Tuning a nanobody against a DUF1841 family protein

Target, a DUF1841 family protein from Pseudomonadota: MNKYNPLKATEPEEWLACDESERMALINRFHLDSCADVPEGAENMHATVHLIVENQLAEGFESVSAAISKLVFQGMDRHEAIHAVGAVLSEEMFELYRGSNAQWDQNKYDKRLDKLSAMRWRKGKW

Starting nanobody: DVQLQESGGGLVQAGGSLRLSCAASGSVLSITIMGWWRQAPGKEREFVARIFDGVDTNLADSVKGRFTISIDSAENTLALQMNRLKPEDTAVYYCFAFANTLYWGQGTQVTVSS

A model of the two together, with the target as the first chain:
């Protein structure tokens, strides 16, 4: 894989054949080339969230692939769909981090992804 | 995938100290949270400490002031410094990491004798 383009679906076998450092380098190169509008100080976490969502897709997490497909069908480009899934992922990660007895709740993550829609994303009600 | 290996457990007298380590390998660049849970015999697992993005720490109230969590990012090694140990700290300590999903180590026994 020579280039990462979040607007196009990745081939799972090709993505997983890259070393993780190569995947991260590809993502970082995309953000540099596109002059990504990422909050100052959040560049590494933003790239890490891209890495995690693309890894989940390539590893066959059905809830993630279904959410991306739904959002794209509803008129979002794939890059923004990744951001929408990434926003849900980030909130669930913060709950895991801040909760006194929290464990990762896969069912809650999946249910939140099922609720995603282009309309809810646009309205900030995701 | 992420593999986690704990070390540093053992036997210590009350008031003593131990340092646990957890070495992460595999998909380590996707790790956003690492930490420790513990489980005493016949009890539910209990949160001990976690670190977010290698810098932000959160500790259980029962260990605040006695335990410190840190990470060596160059070696992807999580550490738990446990000071002023009490018999109630006796448990199996489990390392965990969140990446694409949650991963657990096999656990290391900590025993604090009176």
């Amino acid at each position: 894989m020579n280039k990462y383009n979040p607007l196009k679906a990745t081939e799972p076998e090709e993505w997983l054949a890259c070393d993780e450092s190569e995947r991260m380098a590809l993502i970082n190169r995309f953000h540099l080339d596109s002059c990504a509008d990422v909050p100052e100080g959040a560049e590494n976490m933003h790239a890490t969230v891209h890495l995690i969502v693309e890894n989940q897709l390539a590893e066959g997490f059905e809830s993630v692939s279904a959410a991306i497909s739904k959002l794209v069908f509803q008129g979002m480009d794939r890059h923004e769909a990744i951001h929408a899934v990434g926003a849900v992922l980030s909130e669930e990660m913060f709950e895991l981090y801040r909760g006194s007895n929290a464990q990762w709740d896969q069912n809650k993550y999946d249910k939140r992804l099922d609720k995603l829609s282009a309309m809810r994303w646009r309205k900030g009600k995701w | 995938d992420v593999q986690l290996q704990e070390s540093g457990g053992g036997l210590v007298q009350a008031g003593g100290s131990l340092r646990l380590s957890c070495a992460a390998s595999g998909s380590v660049l996707s790790i956003t949270i690492m930490g420790w849970w513990r489980q005493a015999p016949g009890k539910e697992r209990e949160f001990v400490a976690r670190i977010f993005d290698g810098v932000d720490t959160n500790l259980a109230d029962s260990v605040k002031g006695r335990f410190t969590i840190s990470i060596d990012s160059a070696e992807n090694t999580l550490a738990l410094q446990m000071n002023r140990l009490k018999p109630e700290d006796t448990a199996v300590y489990y390392c965990f990491a969140f990446a694409n999903t949650l991963y657990w180590g096999q656990g290391t026994q900590v025993t604090v004798s009176s």

The site is mostly helical, with acidic Glu20 and Glu59, a hydrophobic stretch including Met93, Leu96 and Tyr97, and a loop running through Trp104. Numbering is sequential along each chain rather than by an antibody scheme. All structures are modelled, and every verdict on binding is a prediction from the modelled interface, not a measurement. Each mutant is compared with the parent sequence, meaning the best design so far.

1. With arginine in place of Ser30, asparagine in place of Arg50 and asparagine in place of Asp56, the binder is predicted to engage the target more strongly than the starting sequence. In CDR1, Arg30 trades one hydrogen bond to target Glu20 for packing against it, and its charge plausibly suits that acid. In CDR2, Asn50 still bonds to the target backbone at Leu96 and Tyr97 but loses Gly99, while Asn56 almost lets go of Tyr97. All three carry forward, with no way to divide the credit.

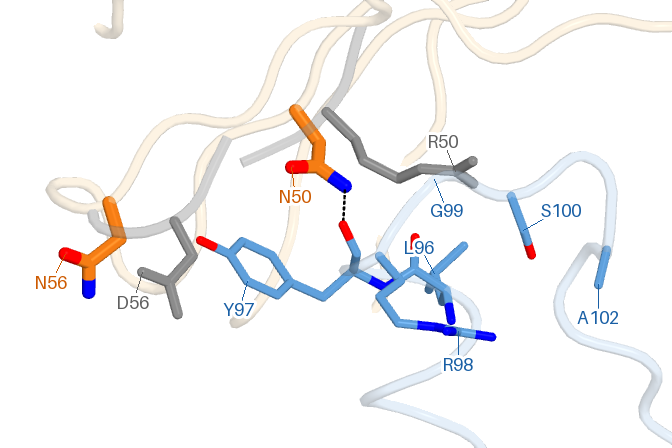
Asn50 and Asn56 near target Leu96, Tyr97 and Gly99, with old side chains gray, new ones orange and target residues blue. In every panel, a dashed line is a polar contact in that particular model; only those that persist from model to model count as bonds in the text.

2. Tryptophan in place of Phe52, threonine in place of Asp53 and glycine in place of Ala99 are predicted to reduce affinity sharply. The model cannot place this mutant reliably. In the parent, Phe52 rests on target Met45 and Tyr97, and Asp53 bonds to Asn44. A larger ring may not fit, and glycine may loosen CDR3.

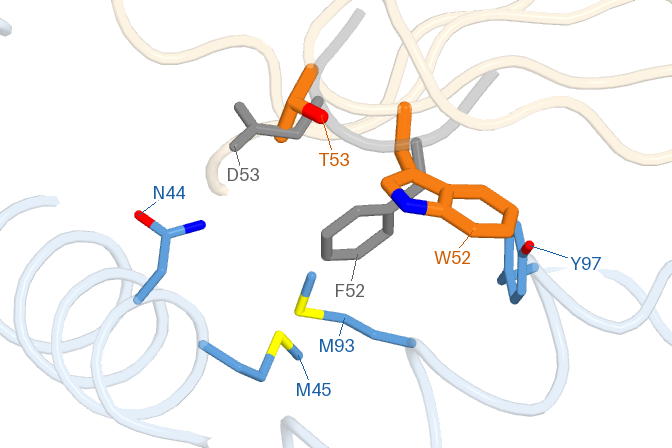
Trp52 and Thr53, overlaid on the parent's pose, near target Asn44, Met45 and Tyr97.

3. Serine in place of Thr32, isoleucine in place of Asp53 and methionine in place of Phe98 make predicted binding much worse. No dependable pose emerges. The parent's Phe98, in CDR3, sits against target Leu89, Met93, Leu96 and Trp104, a hydrophobic patch that may prefer a rigid ring to a flexible chain. Serine also removes a methyl group near target Met93.

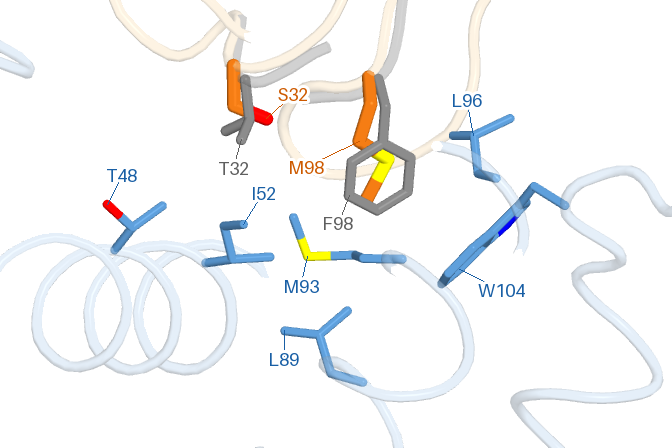
Met98 and Ser32, overlaid on the parent's pose, near target Met93, Leu96 and Trp104.

4. The mutant with threonine in place of Asp53, valine in place of Thr57 and tyrosine in place of Phe98 is classed as strongly affinity-reducing in the prediction. Its position is uncertain. Thr57 only grazes the target, so likelier causes are losing Asp53's bond to target Asn44 or pushing a hydroxyl into the hydrophobic patch.

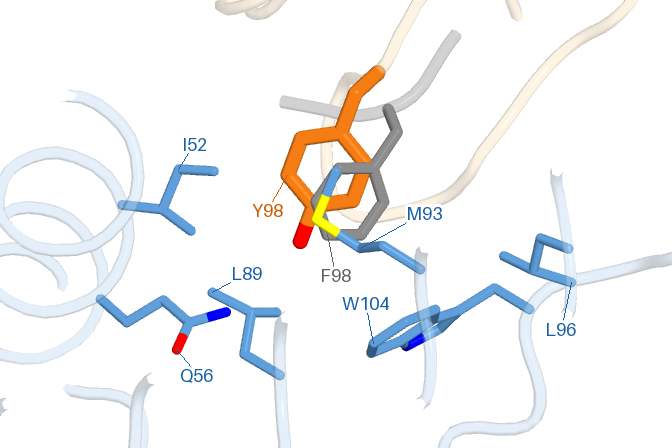
Tyr98 near target Leu89, Met93, Leu96 and Trp104.

5. Carrying tyrosine in place of Phe52 and threonine in place of Asn100, the nanobody is modelled as an improved binder. In CDR3, Thr100 keeps the backbone bond to target Gln56 and the contact with Phe61, adding packing on Asn55 and Gln56 and a hydrogen bond to Glu59. Its methyl and hydroxyl seem to suit this partly polar surface. Tyr52 holds target Tyr97 but leaves Met45, and Asp53 loses its bond to Asn44. Both substitutions join the parent sequence.

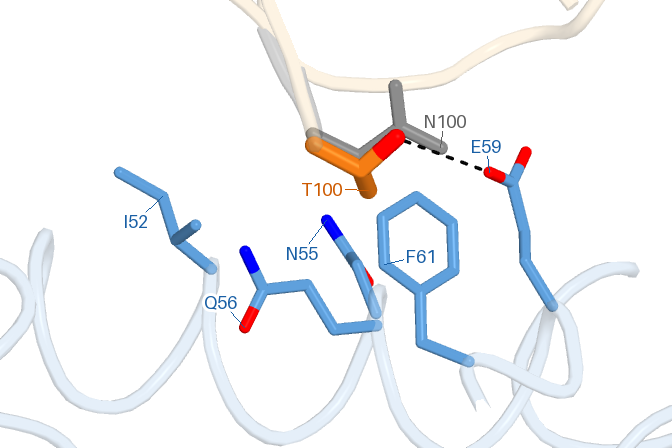
Thr100 near target Asn55, Gln56, Glu59 and Phe61.

6. Put arginine in place of Leu29 and leucine in place of Phe98, and predicted binding is badly impaired. There is no trustworthy pose to inspect. Leu29 lies against target Asn55 and Glu59, where arginine might seem welcome, but nearby target Arg23 could repel it. Leucine at 98 stays hydrophobic but gives up the ring beside target Trp104.

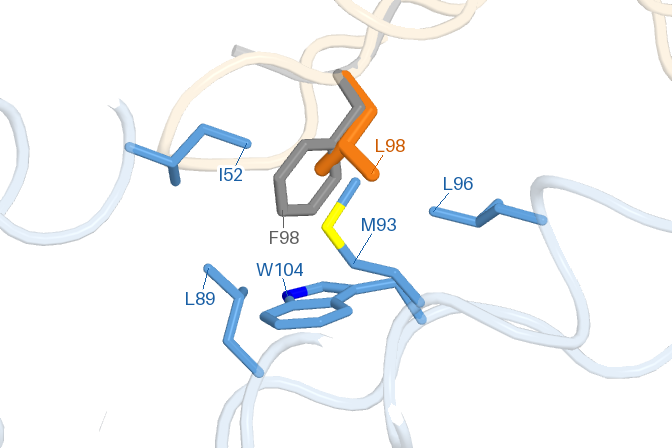
Leu98, overlaid on the parent's pose, near target Met93, Leu96 and Trp104.

7. With serine in place of Asn58 and alanine in place of Tyr103, the binder is predicted to engage far more weakly than the parent. The model settles on no convincing arrangement. Serine may be too short to reproduce Asn58's bond to the backbone of target Tyr97. Tyr103 hardly meets the target, so contacts say little about its role.

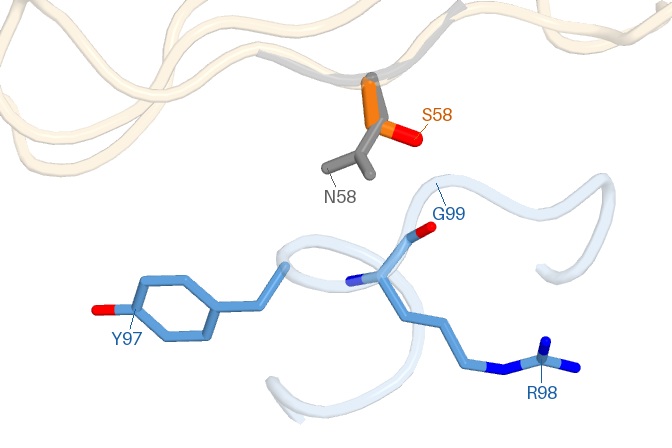
Ser58, overlaid on the parent's pose, near target Tyr97, Arg98 and Gly99.

8. Phenylalanine in place of Ala99 and lysine in place of Leu102 are predicted to cut affinity severely. Placement is again unreliable. Ala99 just brushes target Ile52 and may have no room for a ring, while lysine brings a charge to where Leu102 lies against target Leu96 and Trp104.

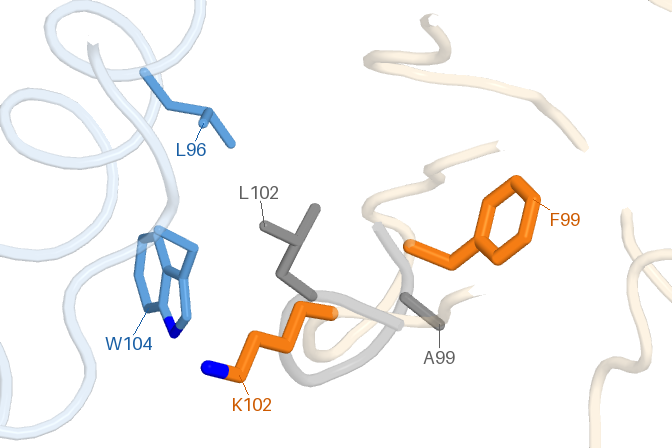
Lys102 and Phe99 with target Leu96 and Trp104.

9. Asparagine in place of Leu29, valine in place of Thr32 and glutamine in place of Leu102 make predicted binding much better. Asn29 stays against target Asn55 and now hydrogen-bonds to both Arg23 and Glu59, as an amide can both accept and donate. Val32 swaps a hydroxyl for a methyl and packs on target Thr48 as well as Ile52. Gln102 leaves target Leu96 but keeps Trp104 and bonds to its backbone, while binder Phe96 picks up Leu96. Any of these could contribute, and all three substitutions carry forward.

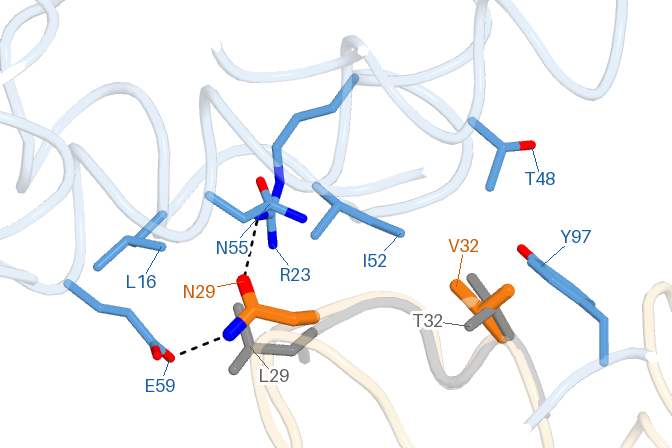
Asn29 and Val32 near target Arg23, Thr48, Ile52, Asn55 and Glu59.

10. The mutant with serine in place of Asp53, isoleucine in place of Phe98 and leucine in place of Thr100 has a predicted class of strongly affinity-reducing. It cannot be positioned with confidence. Asp53 now makes little contact, which points toward the lost ring at 98 or the loss of Thr100's hydroxyl beside target Glu59.

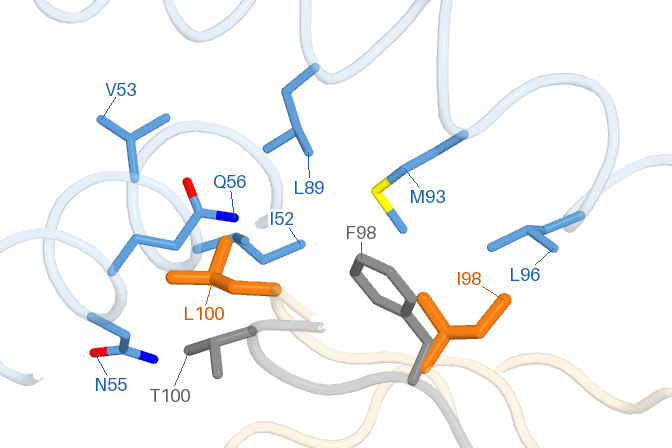
Leu100 and Ile98, overlaid on the parent's pose, near target Asn55, Gln56, Met93 and Leu96.

11. Given tyrosine in place of Asn29, glutamine in place of Arg30 and arginine in place of Thr101, the nanobody is modelled as a badly compromised binder. Tyr29 abandons target Arg23 and Glu59 for Glu20, Ser21 and Met24. Gln30 bonds to target Asn55 but forfeits the parent's salt bridge with Glu20. Arg101 keeps target Phe61 yet lacks threonine's bonds to Trp104 and Gln106. The new contacts apparently cannot repay these losses.

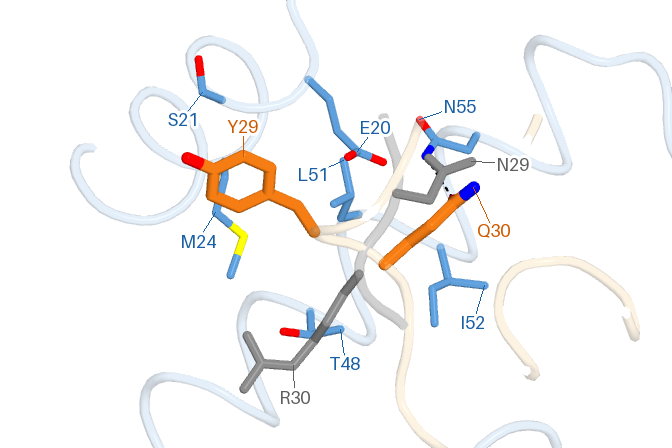
Tyr29 and Gln30 near target Glu20, Ser21, Met24 and Asn55, with the parent overlaid on the new pose.

12. Put phenylalanine in place of Tyr52, valine in place of Phe96 and tryptophan in place of Phe98, and a large predicted impairment follows. Phe52 regains target Met45, and Trp98 adds Ile52 and Leu89, but Val96 loses target Leu96 and Ile33 loses Tyr97. Touching more residues need not mean fitting better, and the larger ring may crowd the patch.

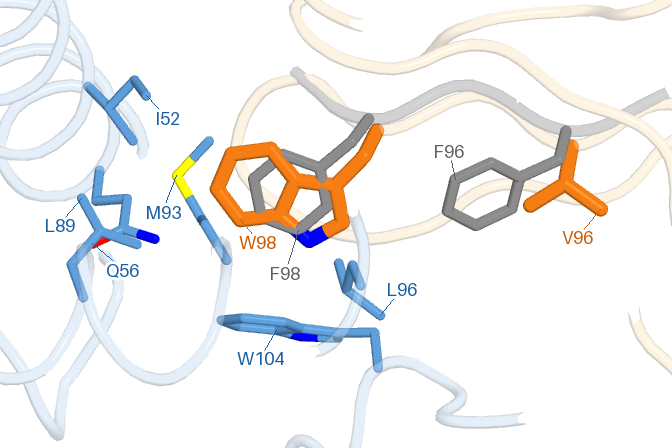
Trp98 and Val96 near target Ile52, Leu89, Met93, Leu96 and Trp104.

13. With glycine in place of Asn50 and tyrosine in place of Phe98, predicted engagement is far weaker than the parent's. No reliable pose results. Glycine removes the amide that bonds to the target backbone at Leu96 and Tyr97, and tyrosine again brings a hydroxyl to a hydrophobic surface. Either could be responsible.

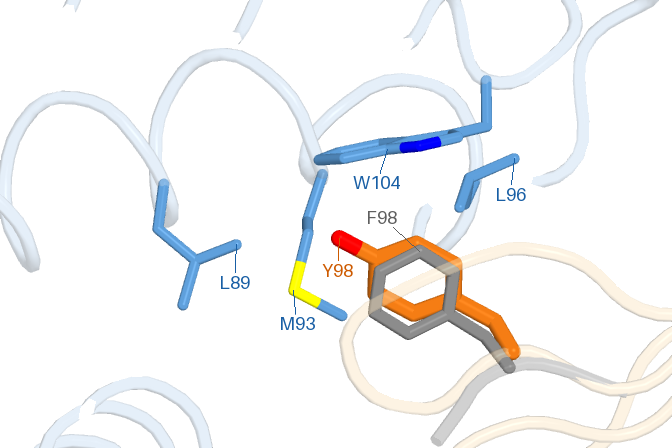
Tyr98, overlaid on the parent's pose, near target Met93, Leu96 and Trp104.

14. Glycine in place of Asn29, serine in place of Val32 and glutamate in place of Asp53 are predicted to lower affinity steeply. Glu53 gains a bond to target Asn44 and packing on Met45. However, Gly29 loses the bonds to Arg23 and Glu59, Ser32 only skims Thr48 and Ile52, and Arg30's salt bridge disappears. The CDR1 losses probably outweigh the CDR2 gain.

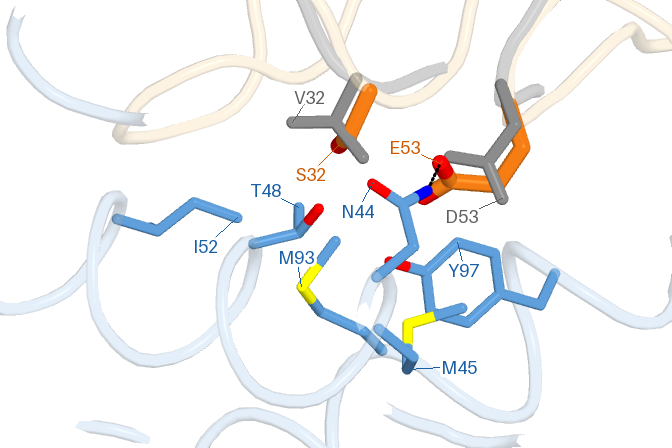
Ser32 and Glu53 near target Asn44, Met45, Thr48 and Ile52.

15. Phenylalanine in place of Tyr52, lysine in place of Phe98 and serine in place of Thr101 leave predicted binding much worse. The model finds no credible placement. A charge against target Met93, Leu96 and Trp104 is the obvious suspect, though serine also drops a methyl near target Phe61.

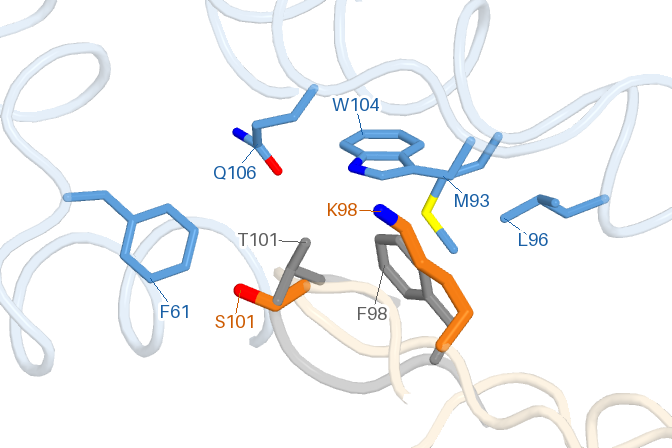
Lys98 and Ser101, overlaid on the parent's pose, near target Phe61, Met93, Leu96 and Trp104.

16. The mutant with phenylalanine in place of Ile33, glycine in place of Asp53 and glutamate in place of Ala99 is predicted to be strongly affinity-reducing. Phe33 adds target Met93, and Gly53 makes a backbone bond to Asn44. Glu99 forms a salt bridge with target Arg23 but lies close to acidic Glu20 and Glu59. The pose shifts and Asn29 loses Arg23, suggesting repulsion and competition for that partner.

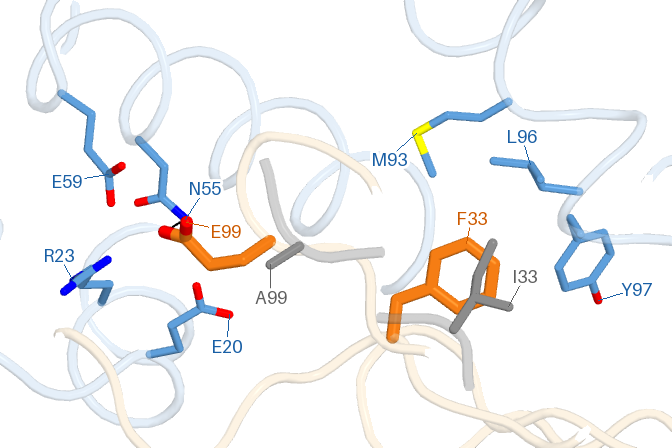
Phe33 and Glu99 near target Glu20, Arg23, Glu59, Met93 and Tyr97.

The best design is mutant 9, which includes the substitutions from mutants 1 and 5. It has a confidently modelled interface and is predicted to bind far better than the start.

Final sequence: DVQLQESGGGLVQAGGSLRLSCAASGSVNRIVIMGWWRQAPGKEREFVANIYDGVNTNLADSVKGRFTISIDSAENTLALQMNRLKPEDTAVYYCFAFATTQYWGQGTQVTVSS

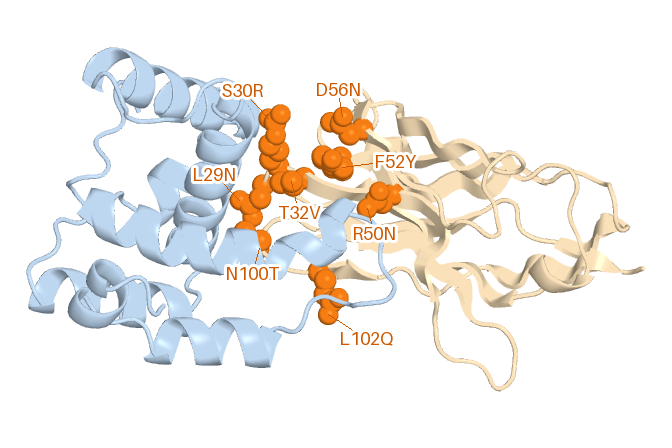
The final complex, with the target pale blue, the binder pale orange and side chains that differ from the start as orange spheres.

Since substitutions always come in groups, each preference here is an inference. In CDR1, the predictions favor an amide at 29 bridging target Arg23 and Glu59, a positive charge at 30 for Glu20, and a small hydrophobe at 32 against Thr48 and Ile52. Around target Leu96 and Tyr97, they favor packing from binder Ile33, Tyr52 and Phe96, with Asn50 and Asn58 bonding to the backbone. In CDR3, they favor Phe98 on target Met93, Leu96 and Trp104, flanked by small Ala99 and the neutral hydrogen-bonding residues Thr100, Thr101 and Gln102.

Every mutant replacing Phe98 or Ala99 fares far worse in the predictions. The same holds for Asp53, although its sparse contacts do not explain why. The models also argue against charge on the hydrophobic patch, an acid between target Glu20 and Glu59, and bulk added at the expense of existing hydrogen bonds.